Q: The target is the ribosomal silencing factor RsfS from Mariprofundus erugo: MAKDQEILEELTTAVVEALEDKKATDLLVIDVRGRCDFTDRFVLASGRSDRQLKALAQSVSEVAHRYTLPAKIEGLDAAEWLLIDLGDLVVHLFLPEVRESFQLERLWAAPAGAKSAL

The starting binder is a nanobody, numbered sequentially rather than by an antibody scheme: EVQLVESGGGLVQAGGSLRLSCAASGRTSSINVIGWFRQAPGKERTFVARIRSSDGDTYYADSVKGRFTISRDNAKNTVYLQMNSLKPEDTAIYYCAALTFRRGRLPLLYWGQGTQVTVSS

Modelled complex:
Amino acid sequence: MAKDQEILEELTTAVVEALEDKKATDLLVIDVRGRCDFTDRFVLASGRSDRQLKALAQSVSEVAHRYTLPAKIEGLDAAEWLLIDLGDLVVHLFLPEVRESFQLERLWAAPAGAKSAL
Amino acid sequence: EVQLVESGGGLVQAGGSLRLSCAASGRTSSINVIGWFRQAPGKERTFVARIRSSDGDTYYADSVKGRFTISRDNAKNTVYLQMNSLKPEDTAIYYCAALTFRRGRLPLLYWGQGTQVTVSS
Repeated sequence: MAKDQEILEELTTAVVEALEDKKATDLLVIDVRGRCDFTDRFVLASGRSDRQLKALAQSVSEVAHRYTLPAKIEGLDAAEWLLIDLGDLVVHLFLPEVRESFQLERLWAAPAGAKSAL
Repeated sequence: EVQLVESGGGLVQAGGSLRLSCAASGRTSSINVIGWFRQAPGKERTFVARIRSSDGDTYYADSVKGRFTISRDNAKNTVYLQMNSLKPEDTAIYYCAALTFRRGRLPLLYWGQGTQVTVSS
């Protein structure tokens, strides 16, 4: 239990650092335990273009490989919203316009899950 | 796919009450969150309230806390918004929205067509 949480924190940190290195914006980490039945955590980030979203997703995939995790990427055709499923962590990458129109944070993020400093 | 149909809108005097309904059909088992947004004339659509299917958690915009209550009827796949102590600033088109989650798939956000609420002073 404590070891599994420690590994998730390390994976989350590595993912966030990879996204920051590739200049992602508006990063947000959300604890979804008890609110989503197939994962523990979301990481949200924005990229300026479909090309940047793909580069961000590739960087996340490289992190996943370091942790011996499969990295299934959804959304590559339109490349407006990419989802990378790492099991206990799911990464969401958006164009800013798409992120704003879907308002995922408002519908999904409860105050308890989003109380930490932005 | 999910379809959402709102009902219950209308004209009401300030201080009055209305109850909005949002009936969901289709692949409703994938709905993780369902809730309400509203759009006043010339304004952007803003969040009102939502209820999460997994734990029943509710969350309200500050402007409606204490006056509006969101609830769910599991048997009918219907979500309600009880609106009490209505004010003219609550005048808007009210939209039901449902967020669906499935493992390994992009979340999808479904919208109803909206129902008009007009609060006269």

How does it sit on the target?

A: It has no reliable predicted position, so its contacts are unknown. All structures and binding changes here are computed from a model of each variant's interface, not measured.

Q: The first candidate is Val33→Trp, in the binder's CDR1. Is that a stronger binder, a weaker binder, or no change?

A: A weaker binder, by prediction. Its placement is also uncertain, so contacts offer no explanation. The starting design remains the running best.

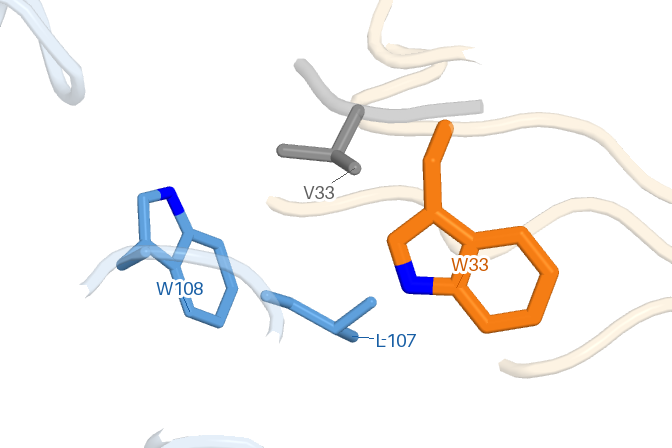
Val33→Trp near target Leu107 and Trp108, with the old side chain gray, the new one orange and target residues blue. Each close-up shows one of several predicted models, with close polar atoms joined by dashes; some don't hold up in repeat predictions, and the text doesn't count them.

Q: Does Ala97→Phe/Leu99→Met/Gly104→Thr, in CDR3, give better affinity than the running best has?

A: No, poorer predicted affinity. The binder still finds no definite position, and no single edit can be blamed. All three are dropped.

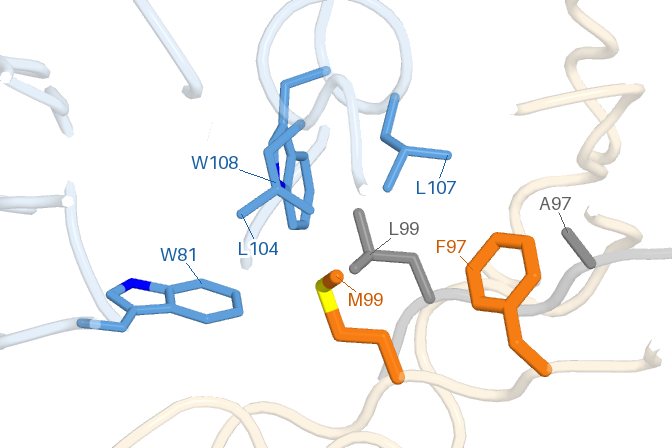
Leu99→Met and Ala97→Phe with target Trp81, Leu104, Leu107 and Trp108.

Q: Is Pro107→Arg, also in CDR3, likely to hurt the interaction?

A: Yes, it is predicted to hurt. Proline may help shape the loop, but without a dependable structure that is a guess. Proline stays.

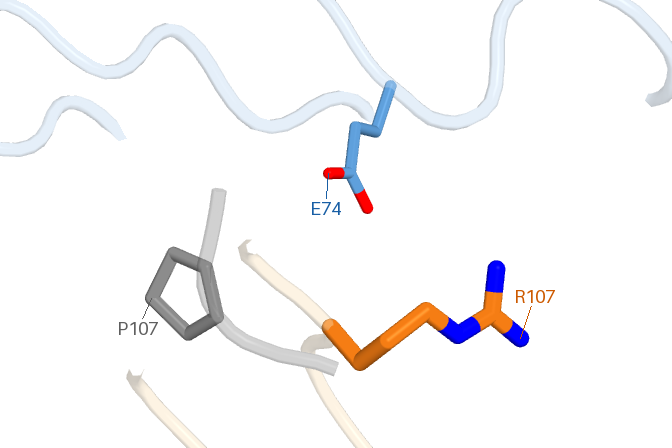
Pro107→Arg near target Glu74, with the old binder laid onto the new pose.

Q: Is the binder improved by Phe101→Ile in CDR3?

A: It appears not; modelled binding worsens. The placement remains unresolved, as does the cause, and the edit is dropped.

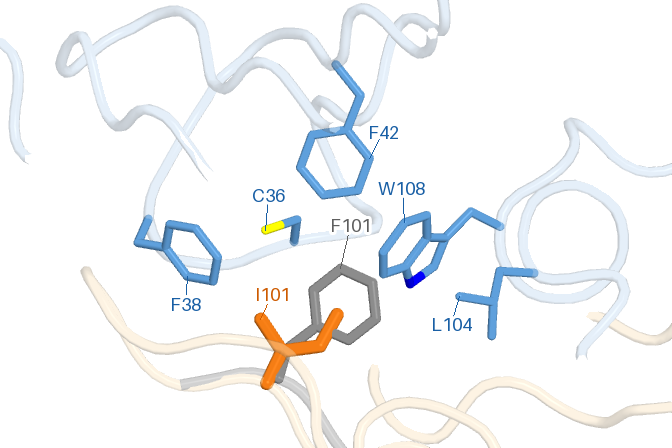
Phe101→Ile with target Cys36, Phe38, Phe42, Leu104 and Trp108.

Q: What does Leu109→Phe, late in CDR3, do to affinity?

A: It raises predicted affinity and becomes the running best. The binder now has a definite position, with its Phe109 against target Trp81, Phe102 and Leu107. A ring probably fills this aromatic, nonpolar patch better than leucine.

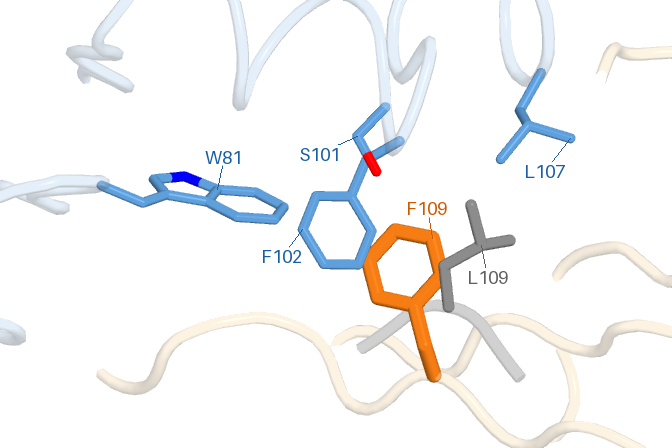
Leu109→Phe with target Trp81, Ser101, Phe102 and Leu107.

Q: Does Arg52→Ser/Arg103→Ile/Leu106→Pro leave binding unchanged?

A: In CDR2, Arg52 lies against target Arg35 and Trp108, hydrogen-bonding to the latter's backbone. In CDR3, Arg103 touches target Phe38 and bonds to its backbone, while Leu106 meets target Glu74 and Trp81. With all three replaced, predicted binding falls sharply and the position becomes uncertain. Lost contacts or a proline-distorted loop could be responsible. None is kept.

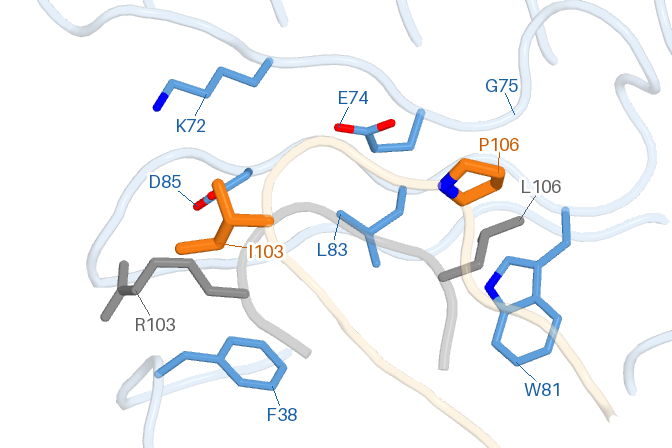
Leu106→Pro and Arg103→Ile with target residues including Phe38, Glu74, Trp81 and Asp85.

Q: Take Arg52→Gln alone, replacing that arginine beside target Arg35 and Trp108. Stronger, weaker, or no change?

A: Stronger in the model, and it is carried forward. Gln52 still touches target Arg35 and hydrogen-bonds to the backbone of target Leu107. Binder Asp55 gains a salt bridge to Arg35, and binder Ser54 bonds to the backbone of target Gly34. Removing a positive charge probably lets CDR2 settle beside Arg35, although binder Arg50 now approaches that charge and binder Leu106 leaves target Glu74.

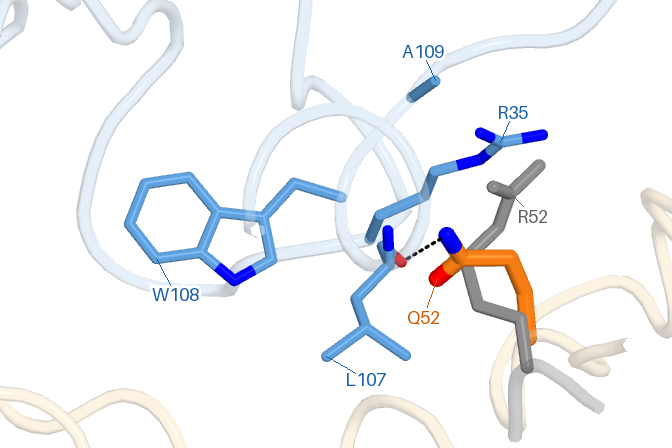
Arg52→Gln with target Arg35, Leu107, Trp108 and Ala109.

Q: Leu99 in CDR3 rests against target Trp108. Does Leu99→Ser give better affinity than the running best has?

A: No, poorer computed affinity, so leucine stays. Serine still touches Trp108 and adds a hydrogen bond to it, and other contacts appear elsewhere. These apparently do not repay the loss of leucine's nonpolar bulk beside the ring.

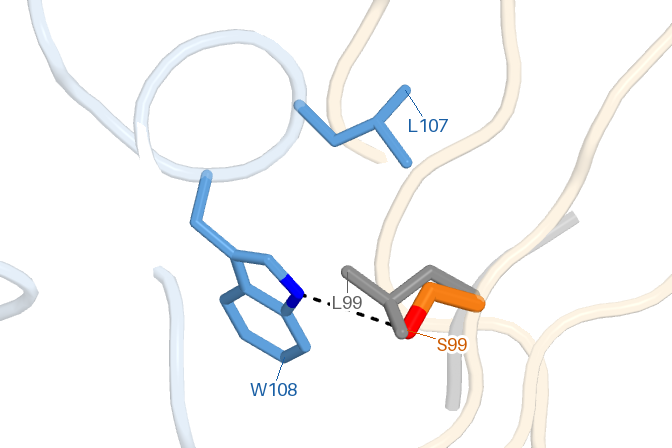
Leu99→Ser with target Leu107 and Trp108.

Q: Arg50 in CDR2 sits near target Arg35, touches target Leu107 and hydrogen-bonds to the target backbone at Arg106 and Ala109. Is Arg50→Lys likely to hurt?

A: Yes, it is expected to, and arginine stays. Lysine bonds to the target backbone at Leu107 and Ala109, while binder Gln52 loses its backbone bond and binder Asp55 its salt bridge. The charge is the same, so arginine's broad hydrogen-bonding head probably matters.

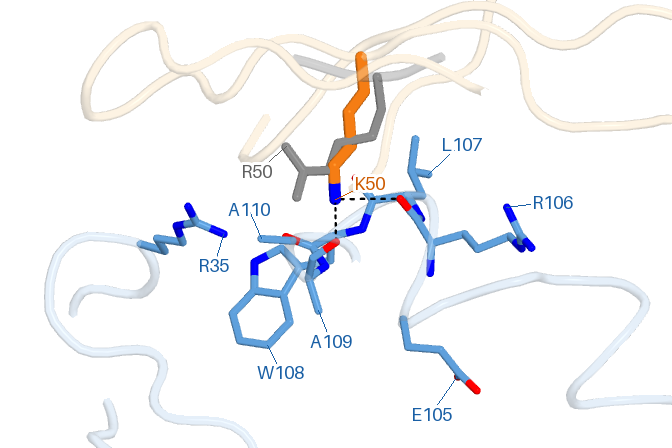
Arg50→Lys with target Arg35 and the stretch from Glu105 to Ala110.

Q: Binder Phe101 nestles among target Cys36, Phe38, Phe42 and Trp108. Is the binder improved by Phe101→Met?

A: It appears so, by a large predicted margin, making this the running best. Met101 keeps all those partners but Cys36, and binder Gln52 now reaches target Trp108. A flexible, unbranched chain may fit between the rings better than rigid phenylalanine or the branched isoleucine tried earlier.

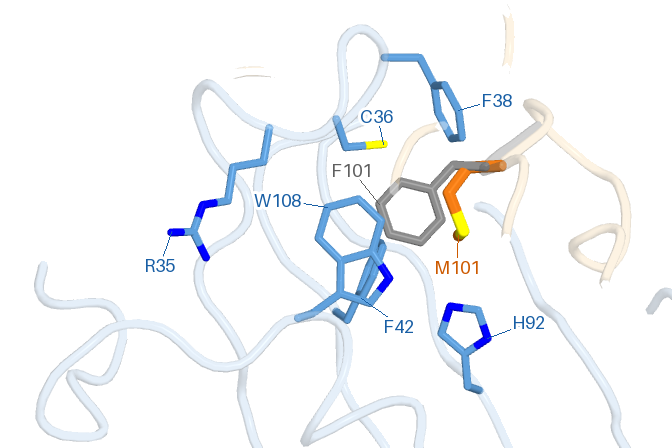
Phe101→Met with target residues including Cys36, Phe38, Phe42 and Trp108.

Q: Arg105 in CDR3 only grazes target Glu74 and Leu83. What does Arg105→Glu do to affinity?

A: It greatly reduces predicted affinity and is dropped. Glutamate just brushes Leu83, and binder Phe47, Gln52 and Tyr59 lose packing elsewhere. The direct contacts explain little, though a negative charge may be unwelcome near target Glu74.

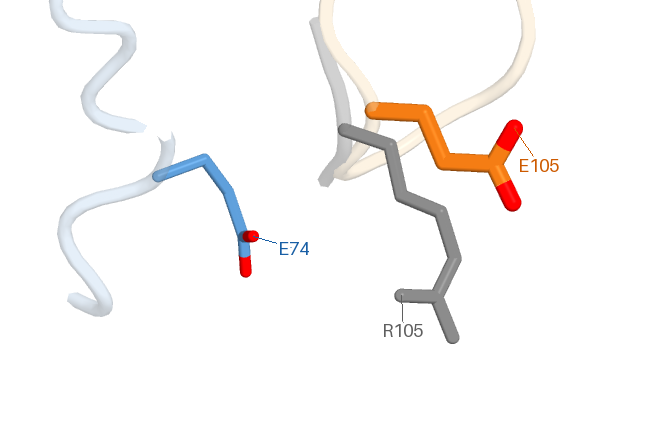
Arg105→Glu with target Glu74.

Q: Does Arg50→Val/Asp57→Asn/Pro107→Asp leave binding unchanged?

A: Binder Arg50 now bonds to the target backbone at Arg106, Leu107 and Ala109. Asp57 in CDR2 forms a salt bridge with target Arg35 and touches target Pro111, and binder Pro107 lies against target Trp81 and His92. After the edits, computed binding drops steeply and no reliable placement survives. Each removes plausibly useful chemistry, but their shares are unknown. The running best stands.

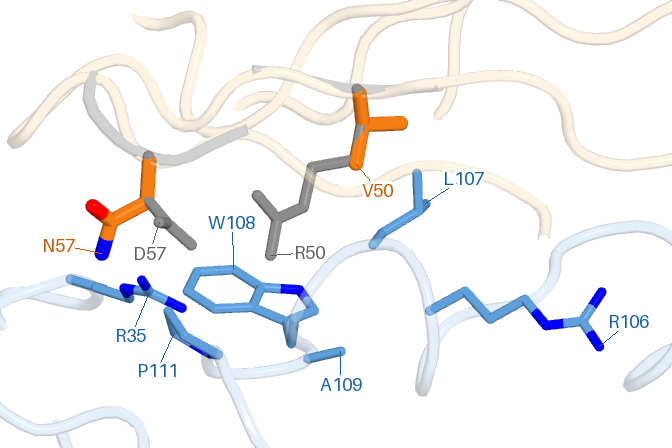
Arg50→Val and Asp57→Asn, with the variant laid onto the earlier design's pose, near target residues including Arg35, Leu107 and Pro111.

Q: Asp55→Thr replaces another CDR2 residue salt-bridged to target Arg35. Stronger, weaker, or no change?

A: Much weaker, by prediction, so aspartate stays. Threonine scarcely reaches target Gly34 and Arg35, binder Asp57 loses its own salt bridge, and framework Phe47 loses packing. The two aspartates seem to hold Arg35 jointly.

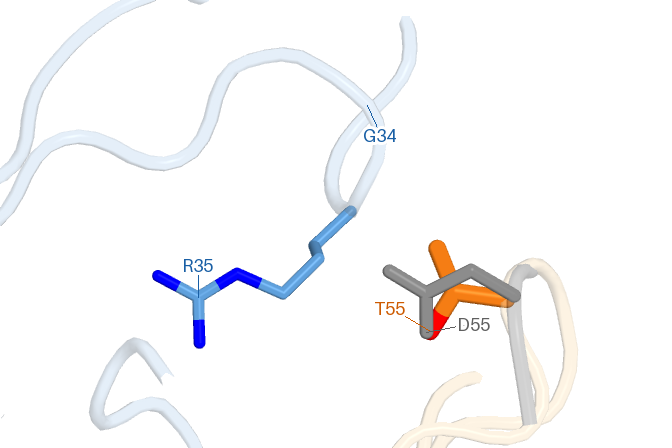
Asp55→Thr with target Gly34 and Arg35.

Q: In CDR3, Thr100 and Leu108 make no lasting target contact, while Phe109 meets target Trp81, Phe102 and Leu107. Does Thr100→Val/Leu108→Ile/Phe109→Tyr give better affinity than the running best has?

A: Yes, better predicted affinity, and all three are carried forward. Tyr109 keeps the ring's contacts and adds a hydrogen bond to the backbone of target Phe102. Binder Leu99 gains target Leu107, though binder Arg103 loses contacts with target Asp85 and Gly87. The new hydroxyl is a plausible contributor, but this candidate does not isolate it.

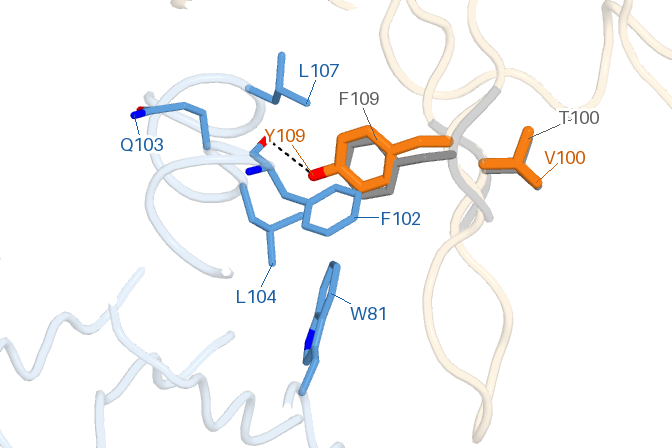
Phe109→Tyr and Thr100→Val with target Trp81, Phe102, Gln103, Leu104 and Leu107.

Q: Binder Arg50 holds the target backbone, Met101 sits among the target's rings, and Arg102 in CDR3 skims target Phe38. Is Arg50→Tyr/Met101→Ile/Arg102→Glu likely to hurt?

A: Yes, severely in the model, and the set is dropped. The binder can no longer be placed with confidence. Earlier setbacks from replacing its Arg50 and putting isoleucine at 101 make both suspects, without clearing the glutamate.

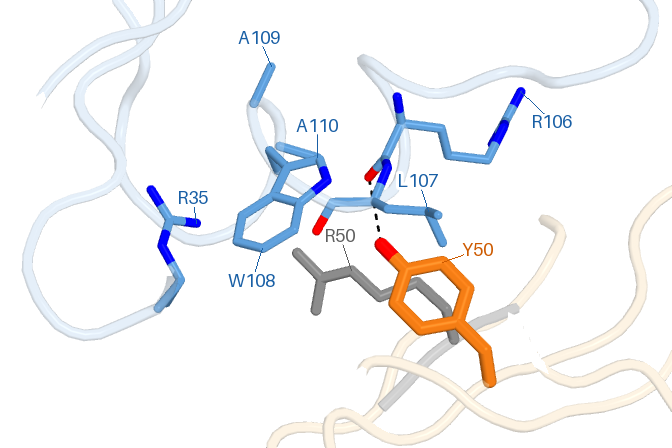
Arg50→Tyr with target Arg35 and the stretch from Arg106 to Ala110.

Q: Is the binder improved by Arg50→Val alone, at that same backbone-binding position?

A: It appears not; predicted binding worsens greatly, so arginine stays. Valine still touches target Leu107 but cannot make the hydrogen bonds, and binder Gln52, Asp57 and Tyr59 lose packing. Since lysine kept some backbone bonding and cost less, those bonds probably outweigh any repulsion from target Arg35.

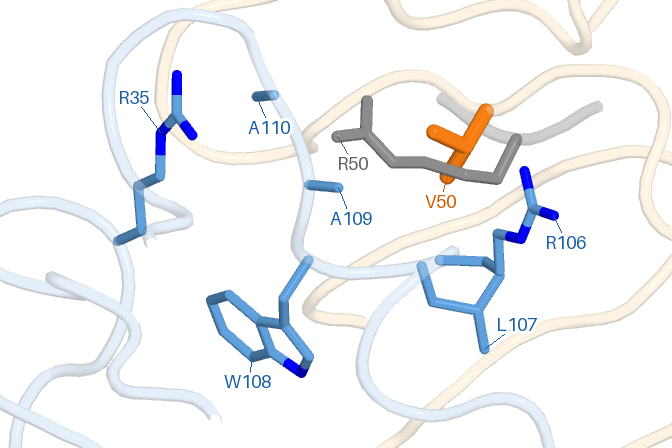
Arg50→Val with target Arg35 and the stretch from Arg106 to Ala110.

Q: What does Val33→Ile/Gly104→Asp/Pro107→Gln do to affinity?

A: Binder Val33 touches target Leu107 and Trp108, the backbone of binder Gly104 bonds to target Asp85, and binder Pro107 rests on target Trp81 and His92. Replacing them sharply reduces expected affinity and leaves the placement in doubt. An acid beside Asp85, a looser loop or crowding at binder position 33 could each contribute. None is kept.

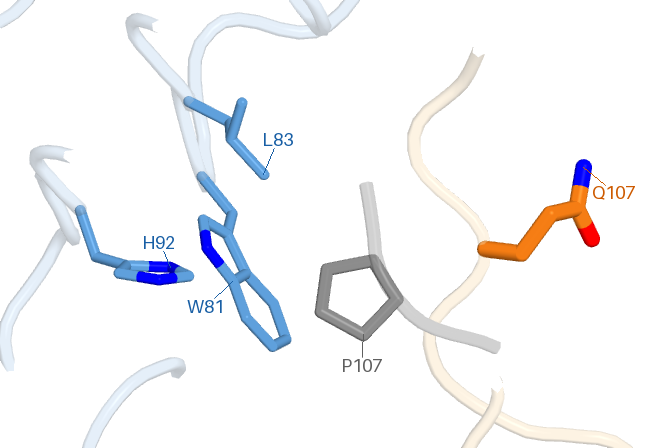
Pro107→Gln with target Trp81, Leu83 and His92.

Q: Binder Tyr109 contacts target Trp81, Phe102 and Leu107, bonding to the Phe102 backbone. Does Tyr109→Leu leave binding unchanged?

A: No, modelled binding goes far down, and tyrosine stays. Leucine keeps Phe102 and Leu107 but loses Trp81 and the hydrogen bond. Extra packing by binder Leu99 evidently does not compensate, which again suggests that this spot suits a ring.

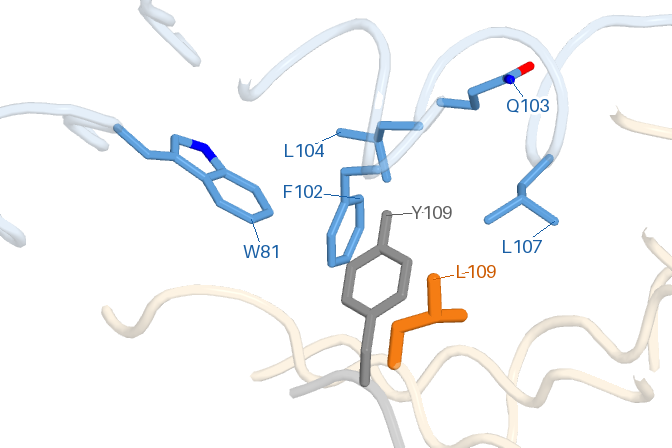
Tyr109→Leu with target Trp81, Phe102, Gln103, Leu104 and Leu107.

Q: Where does Met101→Leu/Arg103→Leu/Leu106→Tyr fall: stronger, weaker, or no change?

A: Binder Met101 meets target Phe38, Phe42 and Trp108. Binder Arg103 bonds to the Phe38 backbone and forms a salt bridge with target Asp85, and binder Leu106 touches target Trp81 and Leu83. The candidate is predicted to be much weaker and is dropped. Its Leu101 adds target Cys36, and its Tyr106 adds hydrogen bonds with target Glu74 and Trp81. However, its Leu103 merely leans on Phe38, and its Gly104 releases Asp85. Losing those polar links may outweigh the gains, though the edits cannot be separated.

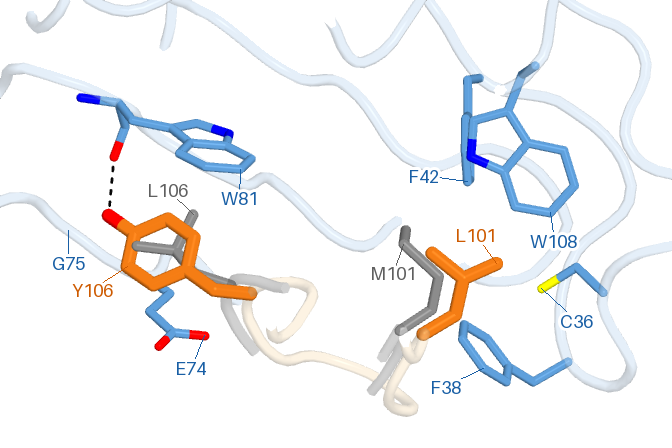
Met101→Leu and Leu106→Tyr with target residues including Phe38, Phe42, Glu74, Trp81 and Trp108.

Q: Which design is best overall?

A: The one carrying Arg52→Gln/Thr100→Val/Phe101→Met/Leu108→Ile/Leu109→Tyr. It has a confidently modelled interface and is predicted to bind far better than the start.

Its sequence is: EVQLVESGGGLVQAGGSLRLSCAASGRTSSINVIGWFRQAPGKERTFVARIQSSDGDTYYADSVKGRFTISRDNAKNTVYLQMNSLKPEDTAIYYCAALVMRRGRLPIYYWGQGTQVTVSS

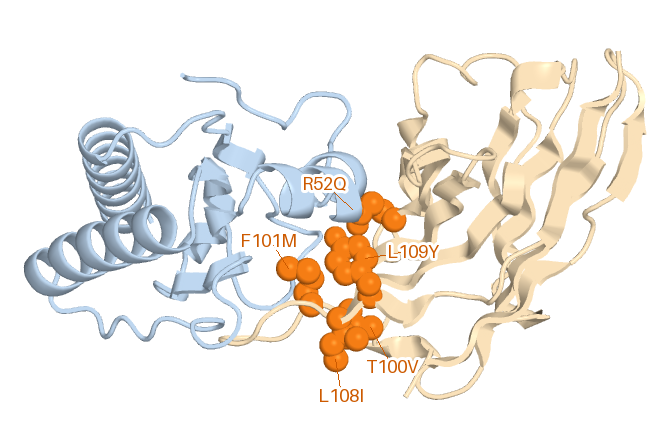
The whole final complex, with the target pale blue, the binder pale orange and side chains that differ from the start as orange spheres.

Q: What does this target want from a binder?

A: The predictions favor nonpolar cover for target Leu107 and Trp108, supplied by binder Val33 and Leu99, with framework Phe37 and Phe47 also against Leu107. They favor flexible methionine at binder position 101, among the target's rings, and an aromatic residue at 109 that reaches target Trp81, with tyrosine also offering a backbone bond.

In CDR2, they favor arginine at 50 to bond to the target backbone, neutral glutamine at 52, and aspartates at 55 and 57 facing target Arg35. In CDR3, they favor keeping Arg103 and Gly104 beside target Asp85, and binder Leu106 and Pro107 against target Trp81. The evidence for binder positions 57, 103, 104 and 106 comes only from contacts and combined edits.

In the binder, the predictions argue against an acid at 105, tryptophan at 33, serine at 99, isoleucine at 101 and leucine at 109, and against replacing Arg50, even with lysine. Added contacts alone do not ensure better predicted binding when an edit gives up a salt bridge or well-placed nonpolar bulk.